Substitutions in a minibinder against Escherichia coli RepA

The target was the replication protein RepA from Escherichia coli, possibly a single domain of it: MDMRVLRLIKRSPMALDIYCWATYRVSYLKRGTIIPWLGLMEQMGSNYSDVRDFRRRFNDGLEKVQRAWPGLDATPTDKGLLIKPGAPQVPRRKKYRTEGY

The starting design was a 69-residue minibinder: MTEEERIKELEEFEQMIKQMIRKAIRRLERIERNGGGDPTREIIEFMRFKKKILMEFARELKQMAKEFQ

Here is the predicted structure of the unmutated complex.
């Protein structure tokens, strides 16, 4: 796992949840689709009483994920999260060991 | 950041991940008690995937902390 990803999303359980969900969902995505906010909230197991509060928290977390994973093609819309197939890679740059660099 | 600070940071992150794993397990147990359905199956598949990924992260964080010692 890329340390850049870990540093950008550390101490944000929401961002890590989004990272895991996006990795899973993009793995079988064939074309762009909009996932309604209520369905996304249910799938992620969030305990928000108001979908608008979930949406706000999700968008904040998504911003952190996208800084670490620029190829993630996910866009919040009024209807839901527009997610498209792209280059859905687990970001990897270098090994975690520092060997004189 | 010092190596001590990096080790502490990795350990704190590992603890957060362990808490998320515990929550995922509890959710899987609740879903199994309530019975299955089509939306439940996709949720179960995602939750199992999330648990697997989080366990891999926890192992990597522990290894990285050991390498800084």
């Amino acid at each position: 796992m890329d340390m850049r990803v870990l540093r950008l999303i550390k101490r944000s359980p929401m961002a890590l949840d989004i990272y895991c969900w996006a990795t899973y969902r993009v793995s079988y995505l064939k074309r762009g689709t909009i996932i309604p906010w209520l369905g996304l909230m249910e799938q992620m197991g969030s305990n928000y009483s108001d979908v608008r509060d979930f949406r706000r928290r999700f968008n904040d977390g998504l911003e952190k994920v996208q800084r670490a994973w620029p190829g993630l093609d996910a866009t919040p819309t009024d209807k839901g999260l527009l997610i498209k197939p792209g280059a859905p890679q687990v970001p990897r740059r270098k090994k975690y060991r520092t060997e004189g660099y | 950041m010092t190596e001590e600070e990096r080790i502490k940071e990795l350990e704190e992150f590992e603890q957060m991940i362990k808490q998320m794993i515990r929550k995922a397990i509890r959710r899987l147990e609740r879903i199994e008690r309530n019975g299955g359905g089509d939306p439940t199956r996709e949720i179960i598949e995602f939750m199992r995937f999330k648990k697997k990924i989080l366990m891999e992260f926890a192992r990597e964080l522990k290894q990285m902390a050991k390498e800084f010692q």

The site lay mostly on target helices. It combined a largely nonpolar stretch, including Leu16, Tyr19, Cys20, Trp21 and Tyr24, with charged residues such as Lys10 and Asp17, and extended to Glu42, Gln43 and the loop at Gly45. The binder met it with two helices. No binder here was made or tested, and all structures and binding effects were computed. In each round, a script made substitutions in the parent sequence, the best design up to that point.

With the starting design as the baseline, K50H/F57R sharply lowered predicted affinity in round 1. The variant could not be placed reliably on the target. In the parent sequence, Lys50 in the second helix formed a salt bridge with target Asp17 and touched Cys20, while Phe57 lay against target Met1, Leu16 and Tyr19. Histidine is shorter than lysine and mostly uncharged, and arginine brings charge to a nonpolar patch, so either could have been responsible.

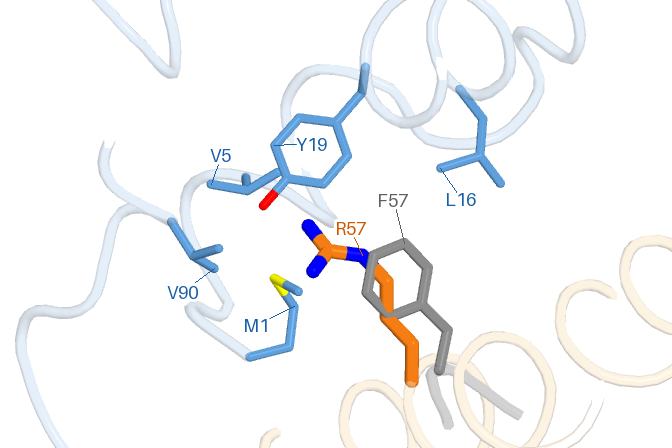
F57R laid onto the parent pose near target Met1, Leu16 and Tyr19, with the old side chain gray, the new one orange and target residues blue. Throughout, dashed lines are the polar contacts of just the one model drawn; the text counts only contacts that most of the models share.

For the K50M variant in round 2, predicted affinity declined steeply, again without a dependable binding arrangement. Methionine roughly preserves the length and greasy stem of lysine but cannot pair with target Asp17. This single substitution suggested that nonpolar contact with target Cys20 was not enough.

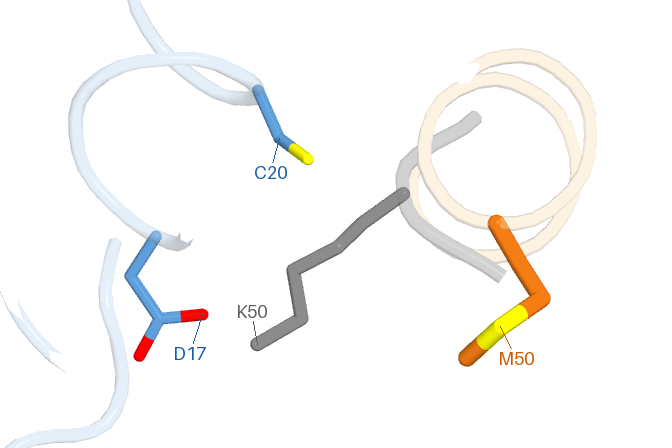
K50M laid onto the parent pose beside target Asp17 and Cys20.

Round 3 evaluated L54M/E60G, and the computed effect on binding was unfavorable. Leu54 had rested on target Leu16 and Cys20, and Glu60 had hydrogen-bonded to the backbone of target Met1 and touched Tyr96. Methionine is more flexible than leucine, and glycine tends to weaken a helix, but the variant's placement was too uncertain to tell which mattered.

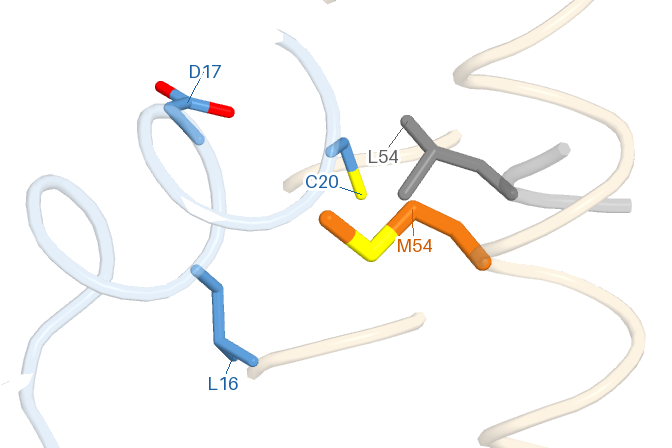
L54M beside target Leu16, Asp17 and Cys20.

Against the same parent sequence, K50N greatly lowered predicted affinity in round 4 and left the binder's position unresolved. Asparagine can donate hydrogen bonds, but it is short and neutral. Together with the methionine result, this implied that target Asp17 needed a positive partner with enough reach.

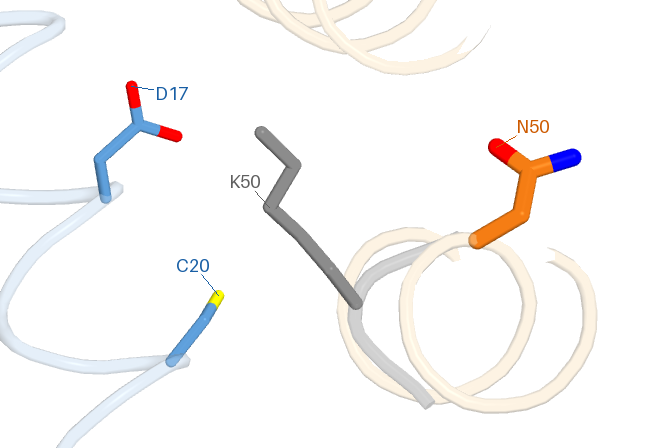
K50N laid onto the parent pose beside target Asp17 and Cys20.

For the I43L/F57M variant in round 5, predicted affinity held steady. Leu43 touched target Gln43 as isoleucine had, and Met57 retained the contacts with target Met1, Leu16 and Tyr19. Binder Phe46 lost target Cys20 and Glu60 lost target Met1, at no evident net cost. Position 57 apparently did not need an aromatic ring. The parent sequence stayed unchanged.

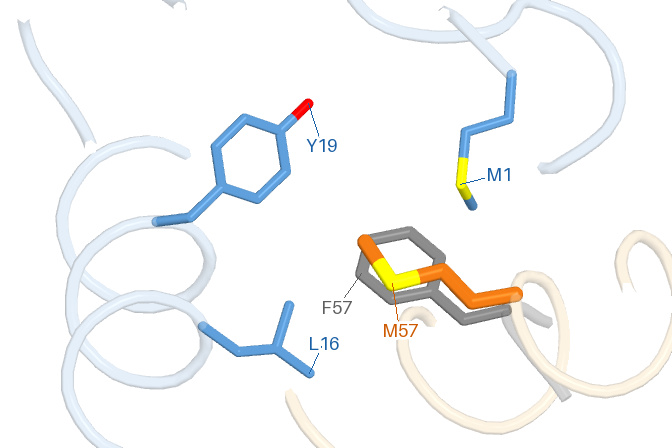
F57M against target Met1, Leu16 and Tyr19.

I53W/L54V was evaluated in round 6, and the prediction was unfavorable. Ile53 had touched only target Cys20, whereas tryptophan also reached Met1, Leu16, Tyr19 and Tyr101. The shorter Val54, however, lost its hold on target Leu16 and Cys20, and binder Glu45 lost its hydrogen bond to target Tyr24. The large ring may have disturbed the fit, or valine may have left a gap. Wider contact at one position did not ensure a better interface.

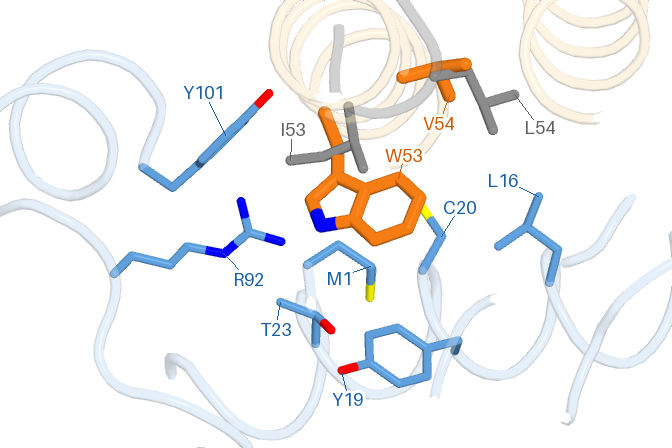
I53W/L54V among target Met1, Leu16, Tyr19, Cys20 and Tyr101.

Relative to the parent sequence, I43Q/E60Y cut predicted affinity severely in round 7, and no trustworthy complex emerged. Glutamine made the contact with target Gln43 more polar, while tyrosine replaced the acid near target Met1 and Tyr96 with a bulky ring. Their effects could not be separated.

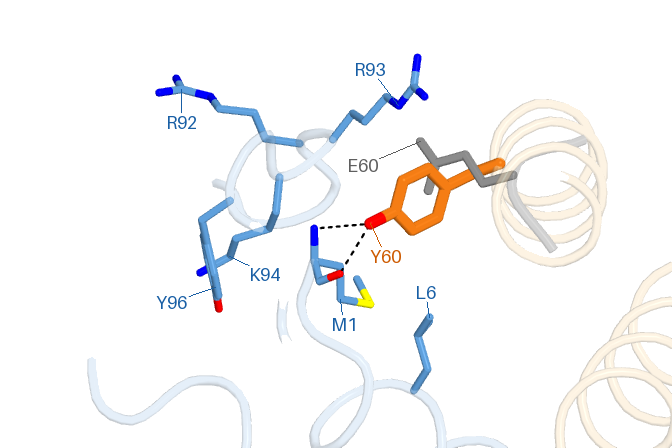
E60Y near target Met1, Lys94 and Tyr96.

For the R27K/F49L variant in round 8, predicted affinity declined. Arg27, in the first helix, had hydrogen-bonded to the backbone of target Glu42 and Gln43 and rested on Gly45. Lysine kept the charge but lost those bonds and only grazed Gly45, plausibly because it lacks arginine's broad array of donors. Leu49 kept target Tyr24 but lost Thr23, which phenylalanine had reached. The salt bridge from binder Glu9 to target Lys10 also disappeared.

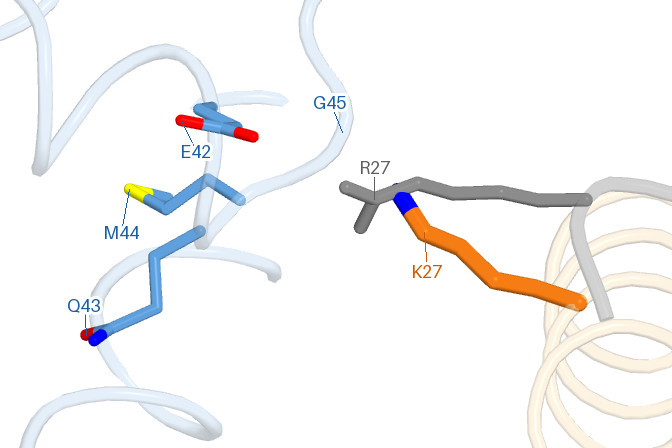
R27K beside target Glu42, Gln43 and Gly45.

Round 9 evaluated E9D, and the predicted effect on binding was favorable. Glu9, in the first helix, had formed a salt bridge with target Lys10. Aspartate preserved it, added another with target Arg11 and hydrogen-bonded to Tyr101, the target chain's terminal residue. Binder Arg6 and Leu10 also engaged Tyr101, with Arg6 bonding to its backbone. The shorter acid seemed to let this end of the target settle against the helix. E9D entered the parent sequence.

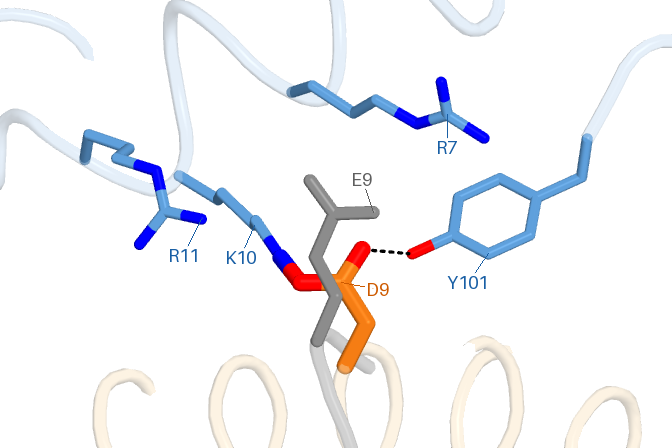
E9D among target Arg7, Lys10, Arg11 and Tyr101.

With the E9D design as the baseline, I17V/I53L raised predicted affinity in round 10. Val17 only brushed target Leu16, which isoleucine had contacted more fully. Ile53 had been making marginal contact with target Cys20, whereas leucine lay against both Tyr19 and Cys20. Leucine branches farther from the backbone and suits helices well, which could explain the gain, although neither substitution was tried alone. Both were carried forward.

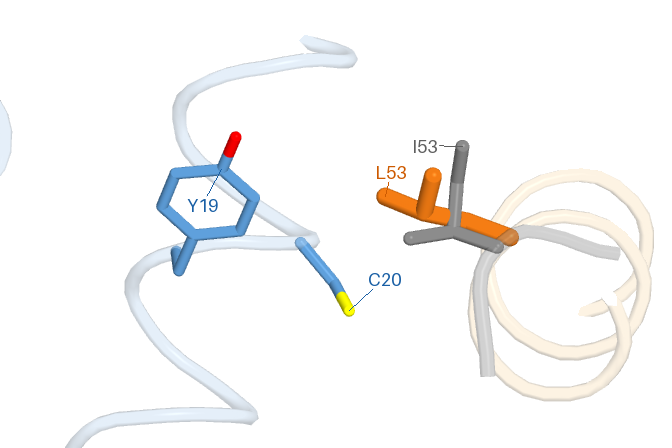
I53L against target Tyr19 and Cys20.

For the D9K/M16R variant in round 11, predicted affinity fell steeply, and the binder had no reliable placement. Lysine replaced the acid that had paired with target Lys10 and bonded to Tyr101, while arginine replaced the methionine resting on target Pro13. Both added positive charge near an already basic stretch of the target, making repulsion a likely explanation.

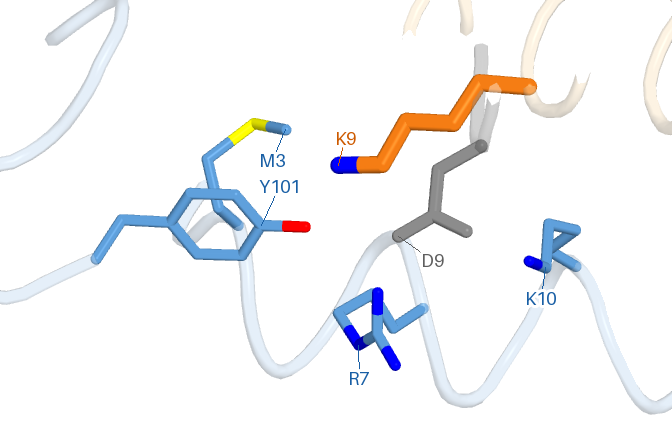
D9K laid onto the parent pose near target Arg7, Lys10 and Tyr101.

R27Y was evaluated in round 12, and the predicted effect was unfavorable. Tyrosine made no lasting contact with the target, giving up the backbone bonds to Glu42 and Gln43 and the contact with Gly45. Binder Leu61 and Met64 gained target Leu6, while Phe57 lost target Tyr19. This single substitution supported the idea that arginine's hydrogen bonds mattered.

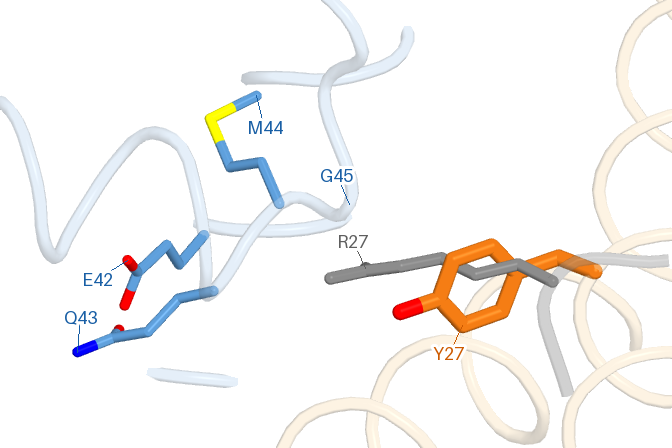
R27Y near target Glu42, Gln43 and Gly45.

Compared with the parent sequence, F49L/F68M greatly lowered predicted affinity in round 13. Leu49 again retained target Tyr24 and lost Thr23, while neither residue at position 68 made steady contact. The binder shifted, Asp9 lost its bonds to target Lys10 and Tyr101, and Phe57 lost target Tyr19. Both variants containing F49L had fared poorly, hinting that the ring helped seat the binder, but each carried another substitution.

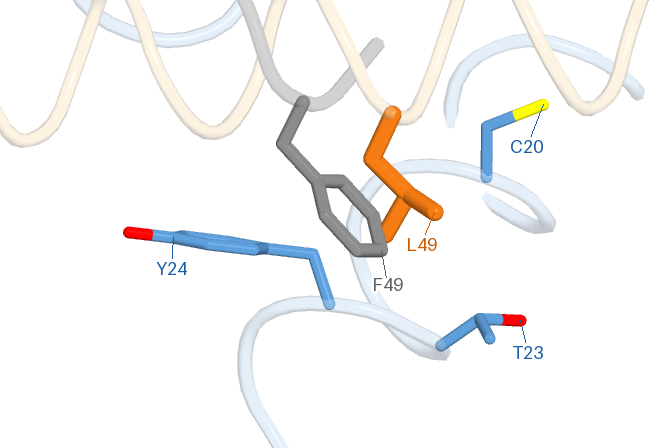
F49L beside target Cys20, Thr23 and Tyr24.

For the K23R/E45S variant in round 14, predicted affinity was about unchanged. Position 23 stayed clear of the target before and after. Ser45, in the second helix, touched and hydrogen-bonded to target Tyr24 as glutamate had, and binder Glu42 added a bond to the same tyrosine. Binder Phe46 lost target Cys20, and Phe57 lost target Tyr19. Neither substitution was kept.

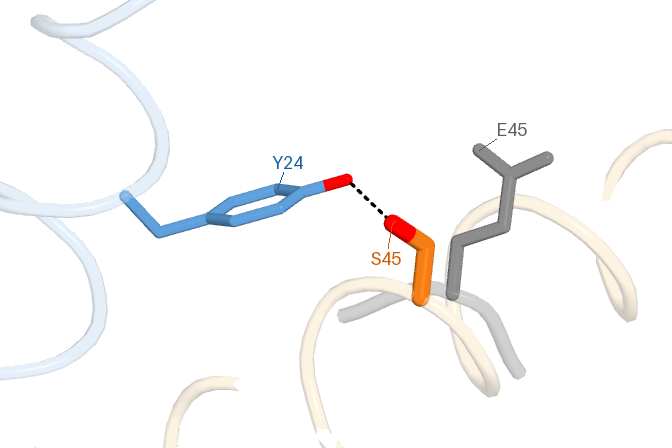
E45S beside target Tyr24.

Round 15 evaluated E45S alone, and the prediction was neutral. Serine again preserved the bond to target Tyr24, with binder Glu42 joining in, while binder Ile43 gained target Glu42 and Phe46 lost target Cys20. A hydrogen-bonding group thus seemed sufficient at position 45, with or without a charge. The parent sequence retained glutamate.

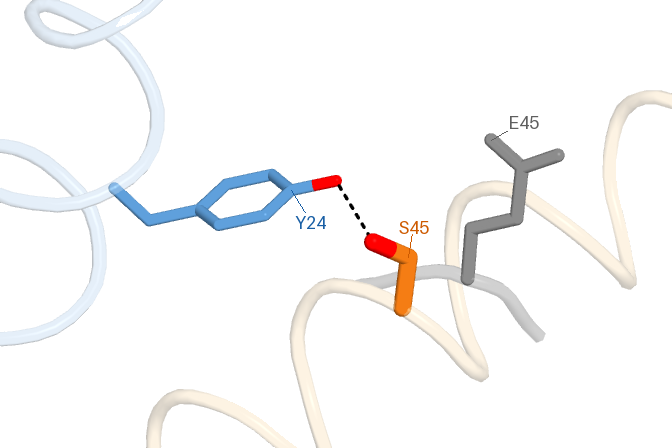
E45S, as a single substitution, beside target Tyr24.

With the parent sequence as the baseline, F57I/E60M kept predicted affinity about level in round 16. Ile57 exchanged phenylalanine's contacts with target Leu16 and Tyr19 for one with Met1. Met60 also touched target Met1, whereas Glu60 no longer had a steady partner in the parent sequence. New nonpolar contacts may have offset the lost ones, and the pair was not retained.

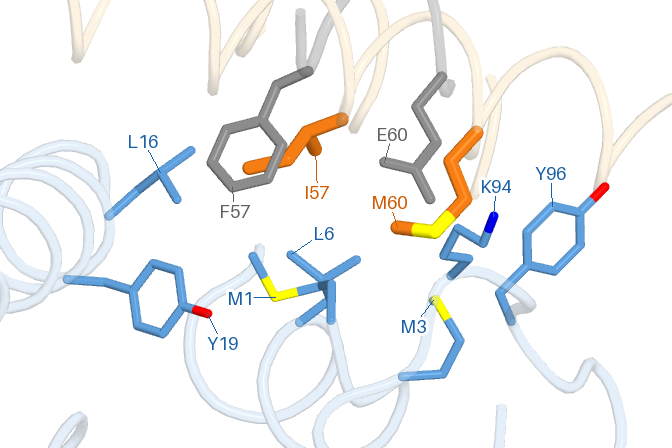
F57I/E60M near target Met1, Leu16 and Tyr19.

For the K23R/P39T variant in round 17, predicted affinity held steady. Arg23, like lysine, did not engage the target, and Thr39 only skimmed target Glu42 where proline had made no lasting contact. Small gains and losses elsewhere appeared to balance. Both positions seemed peripheral to the interface, and the parent sequence stayed as it was.

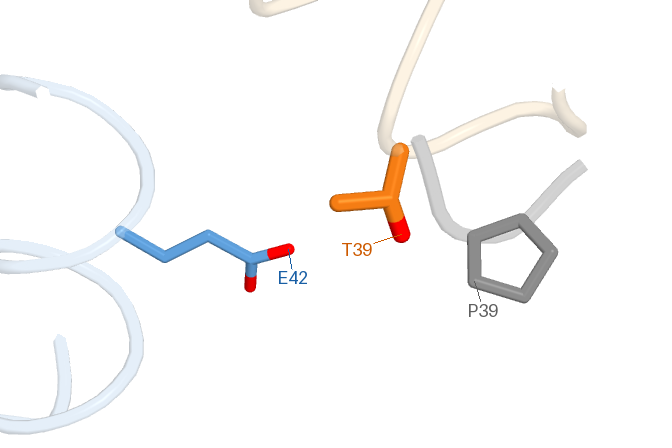
P39T beside target Glu42.

R6E/R27H was evaluated in round 18, and the prediction was strongly unfavorable. Glu6 lost arginine's bond to the backbone of target Tyr101, and binder Asp9 lost its bond to that residue too. His27 still touched target Gly45 but did not bond to the backbone of Glu42 or Gln43. Weakening separate anchors along the first helix probably explained the size of the drop.

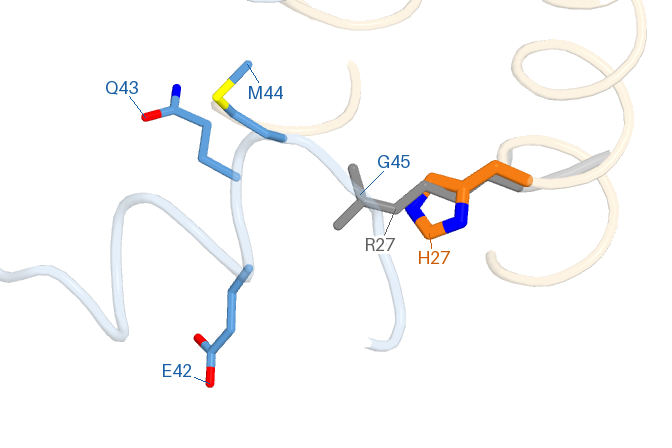
R27H beside target Glu42, Gln43 and Gly45.

The best design overall carried E9D/I17V/I53L, with a confidently modelled interface and far better predicted binding than the start: MTEEERIKDLEEFEQMVKQMIRKAIRRLERIERNGGGDPTREIIEFMRFKKKLLMEFARELKQMAKEFQ

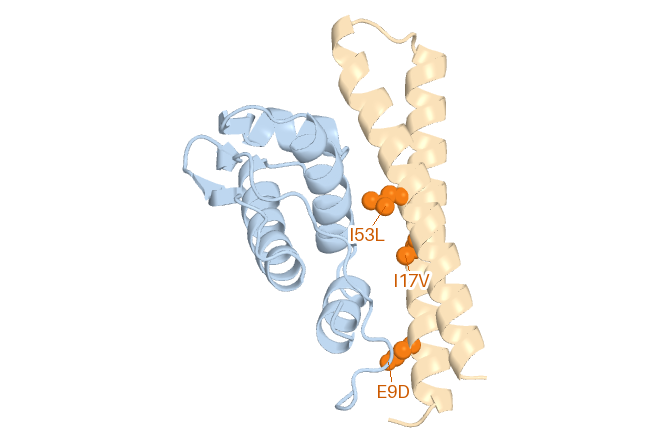
The final complex, with the target pale blue, the binder pale orange and side chains that differ from the start shown as orange spheres.

Against this target, the predictions favored a nonpolar center held by specific polar anchors. The best-supported anchors were a long, positive lysine at binder position 50 for target Asp17, arginine at 27 for the backbone of target Glu42 and Gln43, and a short acid at 9 for target Lys10 and Tyr101, accompanied by binder Arg6. In the center, binder Met20, Phe46, Phe49, Leu53, Leu54 and Phe57 covered the target surface from Pro13 to Tyr24, although their individual contributions were not isolated. Position 57 tolerated other nonpolar side chains, and position 45 accepted either glutamate or serine as a partner for target Tyr24.

The predictions argued against neutralizing Lys50 or replacing Arg27. On the weaker evidence of paired substitutions, they also disfavored positive charge at binder positions 9 and 16, an acid at 6, a smaller side chain at 49, and tryptophan at 53 combined with valine at 54.